An isoleucine near the start of a helix stood out at this site on the D-alanyl carrier protein from Verrucomicrobiota, with both chains of the starting antibody Fv gathered around it.

Target sequence: MSTSFSEKVLQLVASVAETDEVRTNLDLPLYDNQLFDSIRTVELMIRIEEEFGLKISPAEFERENWLTPRKIIADLERRLQVKV

Starting Fv: VH: DVQLQESGPSLVKPSQTLSLTCSVTGDSVSLDIWSWIRKFPGNRLEYMGYVDFYGNTRYNPSLKSRISITRDTSKNQYYLDLNSVTTEDTATYYCANPLYGYWGQGTLVTVSA VL: DIVLTQSPATLSVTPGNSVSLSCRASQSIGSNLHWYQQKSHESPRLLIKFASIRVSGIPSRFSGSGSGTDFTLSINSVETEDFGMYFCQQLYTTNFTFGGGTKLEIK

Structure prediction before any mutation:
Amino acid sequence: MSTSFSEKVLQLVASVAETDEVRTNLDLPLYDNQLFDSIRTVELMIRIEEEFGLKISPAEFERENWLTPRKIIADLERRLQVKV
Amino acid sequence: DVQLQESGPSLVKPSQTLSLTCSVTGDSVSLDIWSWIRKFPGNRLEYMGYVDFYGNTRYNPSLKSRISITRDTSKNQYYLDLNSVTTEDTATYYCANPLYGYWGQGTLVTVSA
Amino acid sequence: DIVLTQSPATLSVTPGNSVSLSCRASQSIGSNLHWYQQKSHESPRLLIKFASIRVSGIPSRFSGSGSGTDFTLSINSVETEDFGMYFCQQLYTTNFTFGGGTKLEIK
Repeated sequence: MSTSFSEKVLQLVASVAETDEVRTNLDLPLYDNQLFDSIRTVELMIRIEEEFGLKISPAEFERENWLTPRKIIADLERRLQVKV
Repeated sequence: DVQLQESGPSLVKPSQTLSLTCSVTGDSVSLDIWSWIRKFPGNRLEYMGYVDFYGNTRYNPSLKSRISITRDTSKNQYYLDLNSVTTEDTATYYCANPLYGYWGQGTLVTVSA
Repeated sequence: DIVLTQSPATLSVTPGNSVSLSCRASQSIGSNLHWYQQKSHESPRLLIKFASIRVSGIPSRFSGSGSGTDFTLSINSVETEDFGMYFCQQLYTTNFTFGGGTKLEIK
């Protein structure tokens, strides 16, 4: 079985948030639950670049697009033009 | 392509405030995380604090009553103020991006009467 | 807060030999550890980010491994330009503490 784009993204999000809850609750509020902060946000940017070769420039980042695992997946799909 | 450059005095008298500026090019001060670090004689590095892209600050607890980090996003600069310095604050001061690991050249500040 | 203990404090090596430098955290930090090299009168240079990711432009003889509390920087076939100080830094808590350093010197 191949690992889907969504599964790869969720692996990164789970690693940064240090919880697997992100895999079962795609609407988990990451910042409101203190799973993400500014440090974890930049960590995820760095890991995304390593995994996908995608640089997220400071001018392109909008926090509202990363509030939940579902939103992160959607934002990365747009940036990589990946179709589900 | 990110460059950081410290500027400020090299000599400060005890009880005064040490004030340093970091000028940043190749990245936006408003969109990343920026820190101050100092190196004491004897090769000990001490993390001092950061300001994040929301403008929130977090400081080393040992400095919390004396340190202030601020920024001016229009100049793409951020600042260190360290109040009530003593000779134990003599060190080389660096501005740095902590997660990407970009550092300035460092500036030696001597605290002496 | 989190204490990083580096060992040995000084490591003497003949160029061409391989070495390993240790950094131990007082609690689990996952992979949130950077390795730096600092030569006299220079700024620190980031070698390894997040325990194991070599920074672009860093020679392949440098590698990092470990997670949790025990971390290793490996230098295969040490070259003369590699001598200097090596520091680890944790980025798990908001107080990004450094280790005390390992001095790598010529034997």

All structures and outcomes here were computed, with each effect judged from a predicted interface and nothing measured in a lab. Numbering runs sequentially along each chain. Binder residues are marked VH or VL, and unmarked residues are the target's.

That isoleucine, Ile39, formed a hydrophobic strip with Val42 and Ile46, flanked by Ser38 and the charged Arg40, Glu43, Arg47 and Glu50. Each variant was built on the baseline, the best design up to that point.

VH p.Leu99Phe with VL p.Phe96Asn was predicted to be harmful. In CDR-H3, the phenylalanine packed against Ile39 and Val42 as the leucine had. In CDR-L3, the small polar asparagine gave up the ring's contact with Ile39, and VL Asn32 also lost its hydrogen bond to Arg40. Uncovering Ile39 was a plausible cost, though the mutations were not separated.

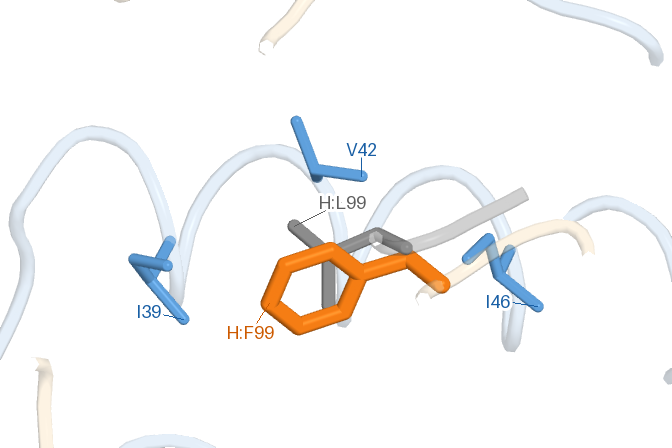
VH p.Leu99Phe beside Ile39, Val42 and Ile46, with the old side chain gray, the new one orange and the target's residues blue. Dashes in these pictures mark polar contacts in a single prediction; the discussion ignores those that don't recur across predictions.

The pairing of VH p.Asp32Phe and VL p.Phe96Pro was inferior by the score. The CDR-H1 aspartate had only grazed Val42, whereas its replacement packed against Pro58. However, VL Pro96 and VH Leu99 both lost hold of Ile39, and the VL Asn32 bond to Arg40 disappeared. A new peripheral contact apparently could not repay losses at the centre.

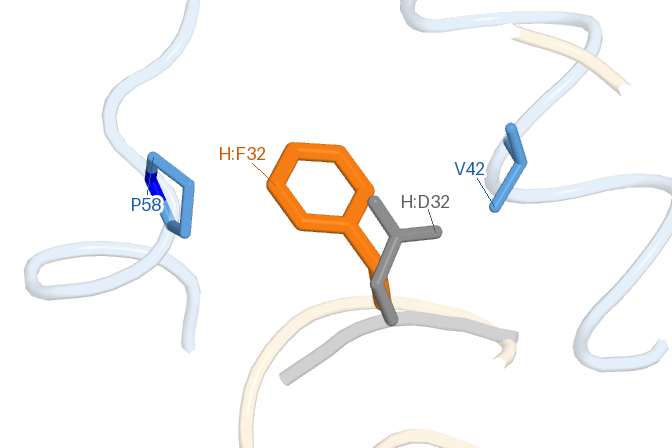
VH p.Asp32Phe with Val42 and Pro58.

With VL p.Ser31Thr, predicted affinity was higher. This CDR-L1 serine had scarcely reached Arg47, and threonine formed a hydrogen bond with it. Both carry a hydroxyl, so threonine's branching methyl may have helped the side chain settle into place. This variant became the baseline.

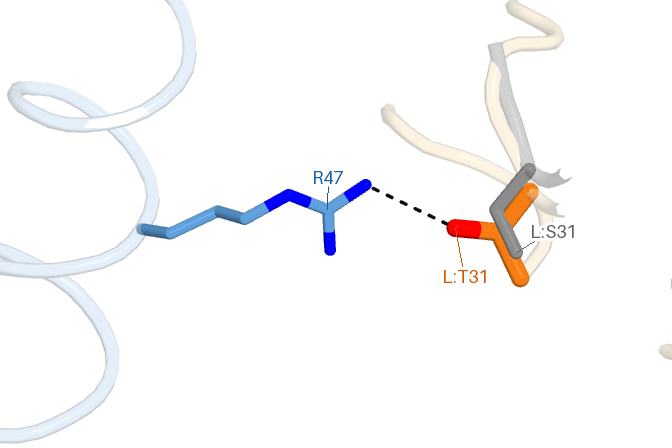
VL p.Ser31Thr next to Arg47.

Combining VH p.Tyr100Arg with the reversion VL p.Thr31Ser was expected to hurt. The CDR-H3 tyrosine had covered Val42 and Ile46. Arginine kept Ile46 and made a salt bridge with Glu49, but left Val42, while VH Leu99 slipped off Ile39. The reversion also surrendered the previous gain at Arg47, so arginine's own effect was unclear.

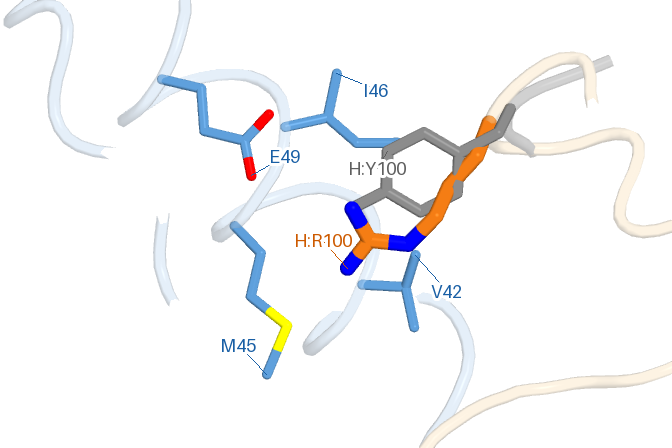
VH p.Tyr100Arg among Val42, Met45, Ile46 and Glu49.

A variant carrying VH p.Pro98Leu and VL p.Tyr92Arg was predicted to bind more tightly. In CDR-L3, tyrosine had hydrogen-bonded to Glu18, a loop residue. Arginine made a salt bridge there, bonded to the backbone of Val16 and used its own backbone to bond to Arg40, despite their like charges. VH position 98 had no steady contact before or after, but its neighbour VH Leu99 now reached Glu43. Charge pairing was a reasonable explanation, although removing the proline could have reshaped CDR-H3. Both mutations were carried forward.

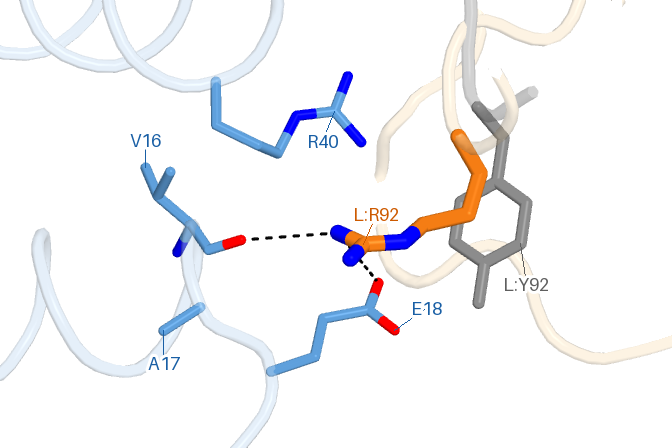
VL p.Tyr92Arg with Val16, Ala17, Glu18 and Arg40.

VL p.Thr31Ile was predicted to be harmless, with no real gain. Isoleucine lost the hydrogen bond and only brushed Arg47, suggesting that the bond was dispensable in this baseline. The branched shape shared by threonine and isoleucine, and absent from serine, may have mattered more. Threonine stayed.

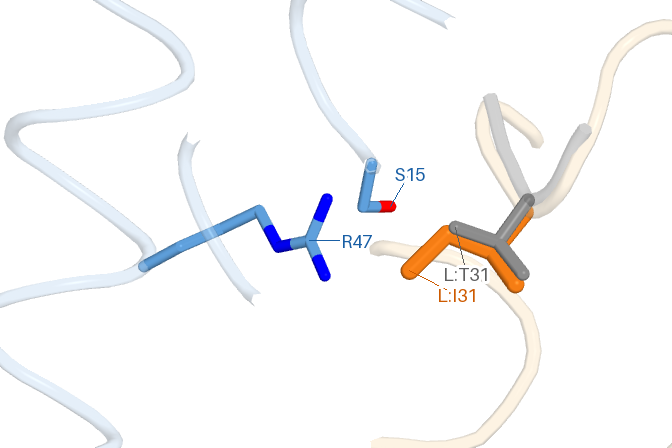
VL p.Thr31Ile near Ser15 and Arg47.

Predicted affinity was far lower for VH p.Asp52Arg together with VH p.Tyr100His. The CDR-H2 aspartate had hydrogen-bonded to Ser38, and the tyrosine had lain over Val42 and Ile46. The mutated Fv could not be placed reliably on the target, so there were no new contacts to interpret.

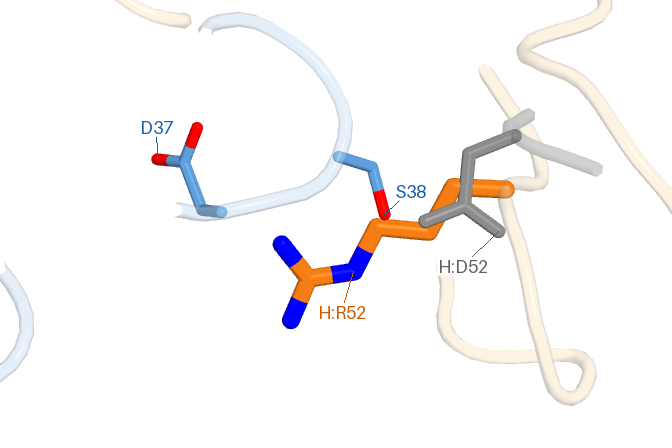
VH p.Asp52Arg with Asp37 and Ser38.

On its own, VH p.Tyr100His left predicted affinity about the same. The smaller ring kept Ile46 and let go of Val42, and the baseline was retained. This pointed to VH p.Asp52Arg as the main problem in the preceding pair, probably because a long cation could not replace a short hydrogen-bond acceptor beside Ser38.

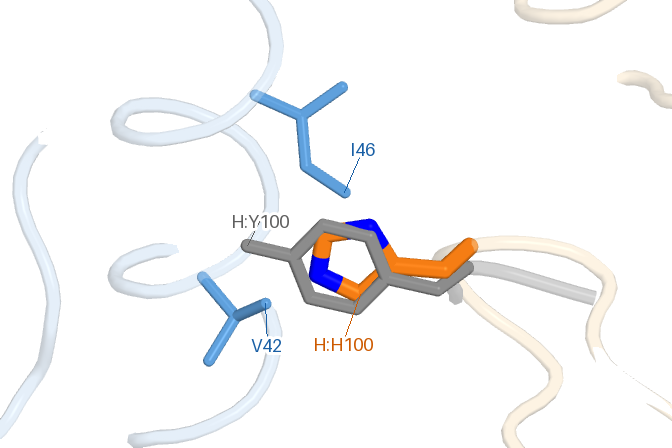
VH p.Tyr100His beside Val42 and Ile46.

VH p.Ile33Thr plus VH p.Phe53Tyr was predicted to be very harmful. In CDR-H1, isoleucine had packed against Ser38, Ile39 and Val42, and in CDR-H2, phenylalanine had met Ser38, Thr41 and Val42. Neither replacement held a steady contact. VH Leu99 also lost Glu43, and VL Arg92 its bond to Val16. Two added hydroxyls may have suited this close, largely nonpolar packing poorly.

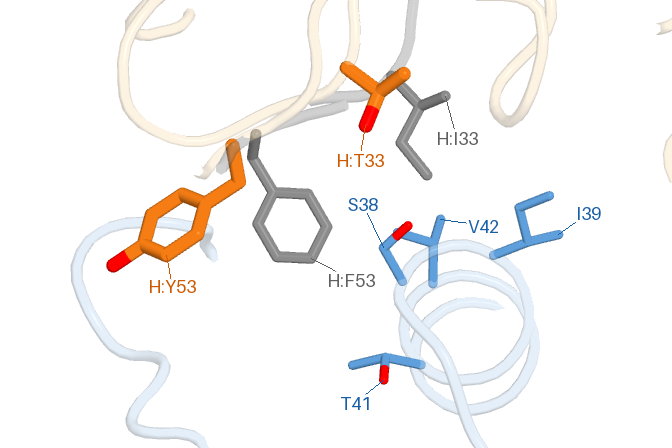
VH p.Ile33Thr and VH p.Phe53Tyr around Ser38, Ile39, Thr41 and Val42.

When VH p.Leu99Phe was joined by VL p.Asn32Gly, the Fv was predicted to bind much more weakly. Phenylalanine kept Ile39 and Val42 and traded Glu43 for Ile46. Glycine removed the CDR-L1 asparagine's faint contacts with Glu18, Arg40, Glu43 and Arg47. These modest changes did not explain so large a drop, though ring bulk or a looser loop might have contributed.

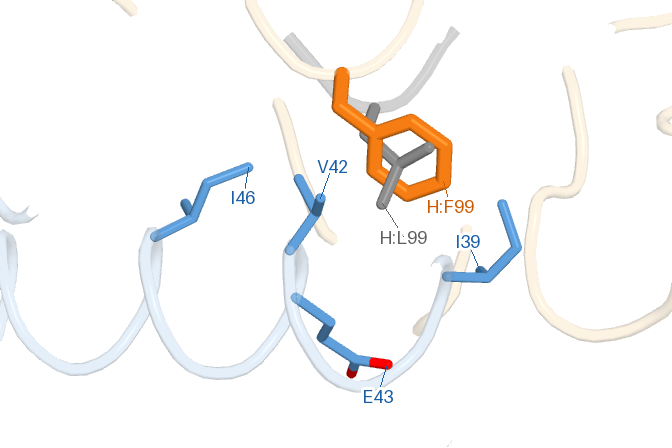
VH p.Leu99Phe against Ile39, Val42, Glu43 and Ile46.

VL p.Asn32Lys with VL p.Ile53Tyr was superior by the score. Lysine reached where asparagine had hardly touched, forming salt bridges with Glu18 and Glu43 and hydrogen bonds to the backbones of Ser15 and Val16. Those partners presumably offset the nearby positive charges of Arg40 and Arg47. In CDR-L2, isoleucine had met only Glu50, while tyrosine spread across Arg47, Glu50 and Glu51 and hydrogen-bonded to Glu51. VH Phe53 lost Val42, VH Leu99 lost Glu43 and VL Arg92 lost its Val16 bond. The mutations shared the credit and entered the baseline together.

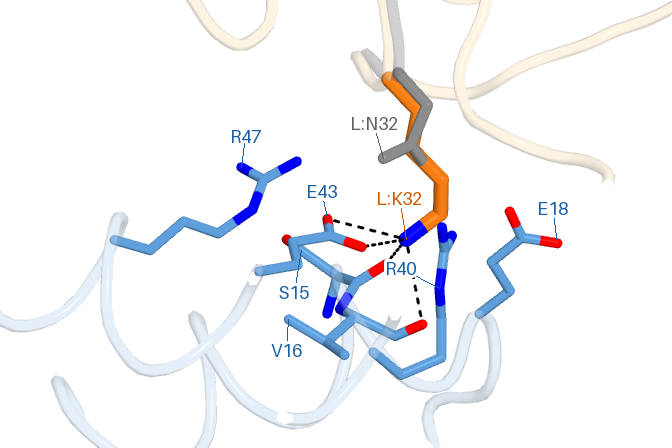
VL p.Asn32Lys among Ser15, Val16, Glu18, Arg40, Glu43 and Arg47.

The double mutation VL p.Phe50Leu and VL p.Tyr53His was expected neither to help nor to hurt. Leucine kept the ring's packing on Ile46 and Arg47 but not Glu43. Histidine withdrew from Arg47 and Glu51 and bonded to Glu50 instead. VL Lys32 lost its Ser15 bond and Arg40 packing, but gained packing on Val16 and moved clear of Arg47, while VH Phe53 picked up Thr41. CDR-L2 seemed to tolerate smaller side chains, and the baseline stood.

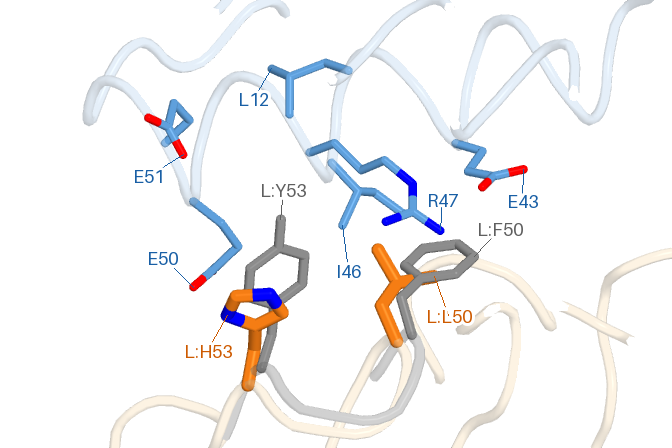
VL p.Phe50Leu and VL p.Tyr53His with Glu43, Ile46, Arg47, Glu50 and Glu51.

For VH p.Ile33Arg, predicted affinity fell sharply. Arginine hydrogen-bonded to Ser38 and still touched Ile39, but abandoned Val42. Its neighbours were disturbed too: VH Tyr50 lost Ile39, VH Asp52 its bond to Ser38, and VH Phe53 its packing on Ser38. This single mutation suggested that the position needed a compact hydrophobic side chain.

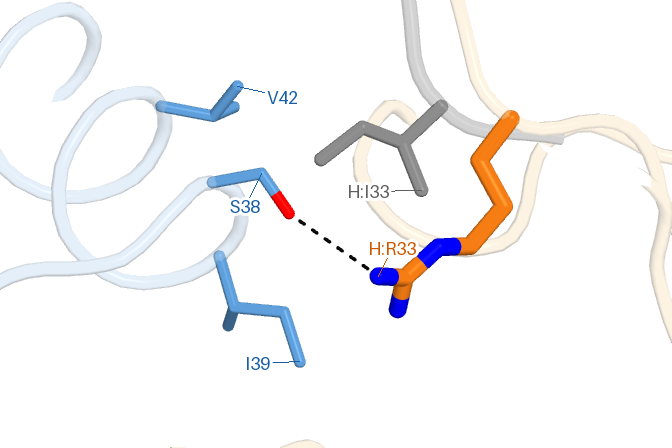
VH p.Ile33Arg beside Ser38, Ile39 and Val42.

Together, VL p.Phe50Trp and VL p.Leu91Val were far inferior by the score. Tryptophan kept the packing on Glu43, Ile46 and Arg47, and valine kept the CDR-L3 backbone bond to Arg40. VH Phe53 regained Val42. VL Lys32 lost Ser15 and Arg40, but that had also happened without penalty in the other CDR-L2 pair. The contacts therefore left this result unexplained.

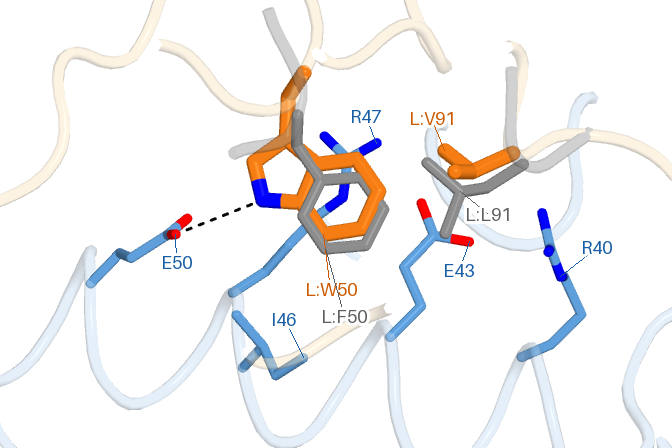
VL p.Phe50Trp and VL p.Leu91Val with Arg40, Glu43, Ile46 and Arg47.

VH p.Ile33His alongside VH p.Leu99Trp was predicted to bind more weakly. Histidine bonded to Ser38 and packed on Ile39 but, like arginine, missed Val42. Tryptophan added Ile46 to the leucine's contacts, VH Tyr54 reached Ser38, and VL Lys32 again lost Ser15 and Arg40. Polarity at VH 33, bulk at VH 99 or both may have outweighed the additions.

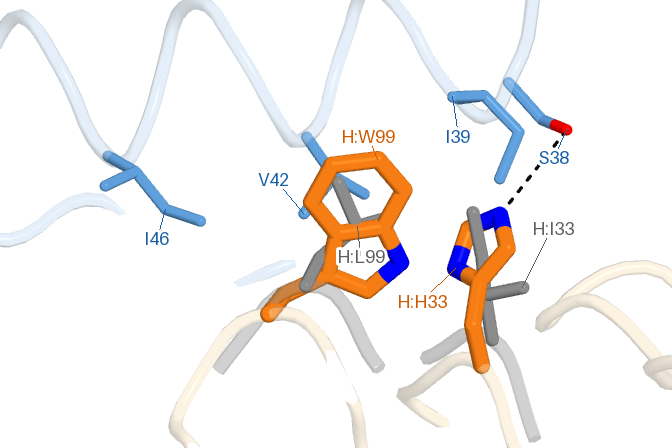
VH p.Ile33His and VH p.Leu99Trp around Ser38, Ile39, Val42 and Ile46.

The best design carried VH p.Pro98Leu and VL p.Ser31Thr, p.Asn32Lys, p.Ile53Tyr and p.Tyr92Arg. It was far superior to the start by the score, with a confidently predicted interface.

Final Fv: VH: DVQLQESGPSLVKPSQTLSLTCSVTGDSVSLDIWSWIRKFPGNRLEYMGYVDFYGNTRYNPSLKSRISITRDTSKNQYYLDLNSVTTEDTATYYCANLLYGYWGQGTLVTVSA VL: DIVLTQSPATLSVTPGNSVSLSCRASQSIGTKLHWYQQKSHESPRLLIKFASYRVSGIPSRFSGSGSGTDFTLSINSVETEDFGMYFCQQLRTTNFTFGGGTKLEIK

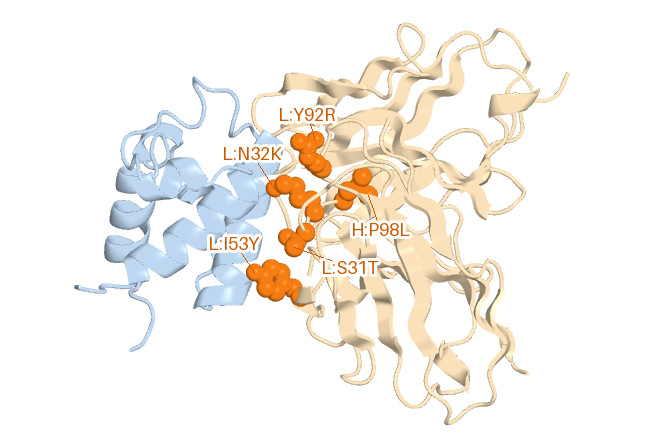
The final complex, with the target pale blue, the binder pale orange and side chains that differ from the start as orange spheres.

The predictions favored a hydrophobic centre over Ile39 and Val42, supplied by VH Ile33, VH Leu99 and VL Phe96, with the short VH Asp52 bonding to Ser38. Around it they favored VL Lys32 and VL Arg92 facing Glu18, the lysine also reaching Glu43, a branched residue at VL 31 beside Arg47, and a polar ring at VL 53 near Glu50. Ile46 stayed covered with tyrosine or histidine at VH 100, and with phenylalanine or leucine at VL 50. The clearest things to avoid were arginine at VH 33 and, by inference, at VH 52. Other polar residues at VH 33, large rings at VH 99, tryptophan at VL 50 and loss of VL Phe96 were also disfavored, though only ever in combination with another mutation.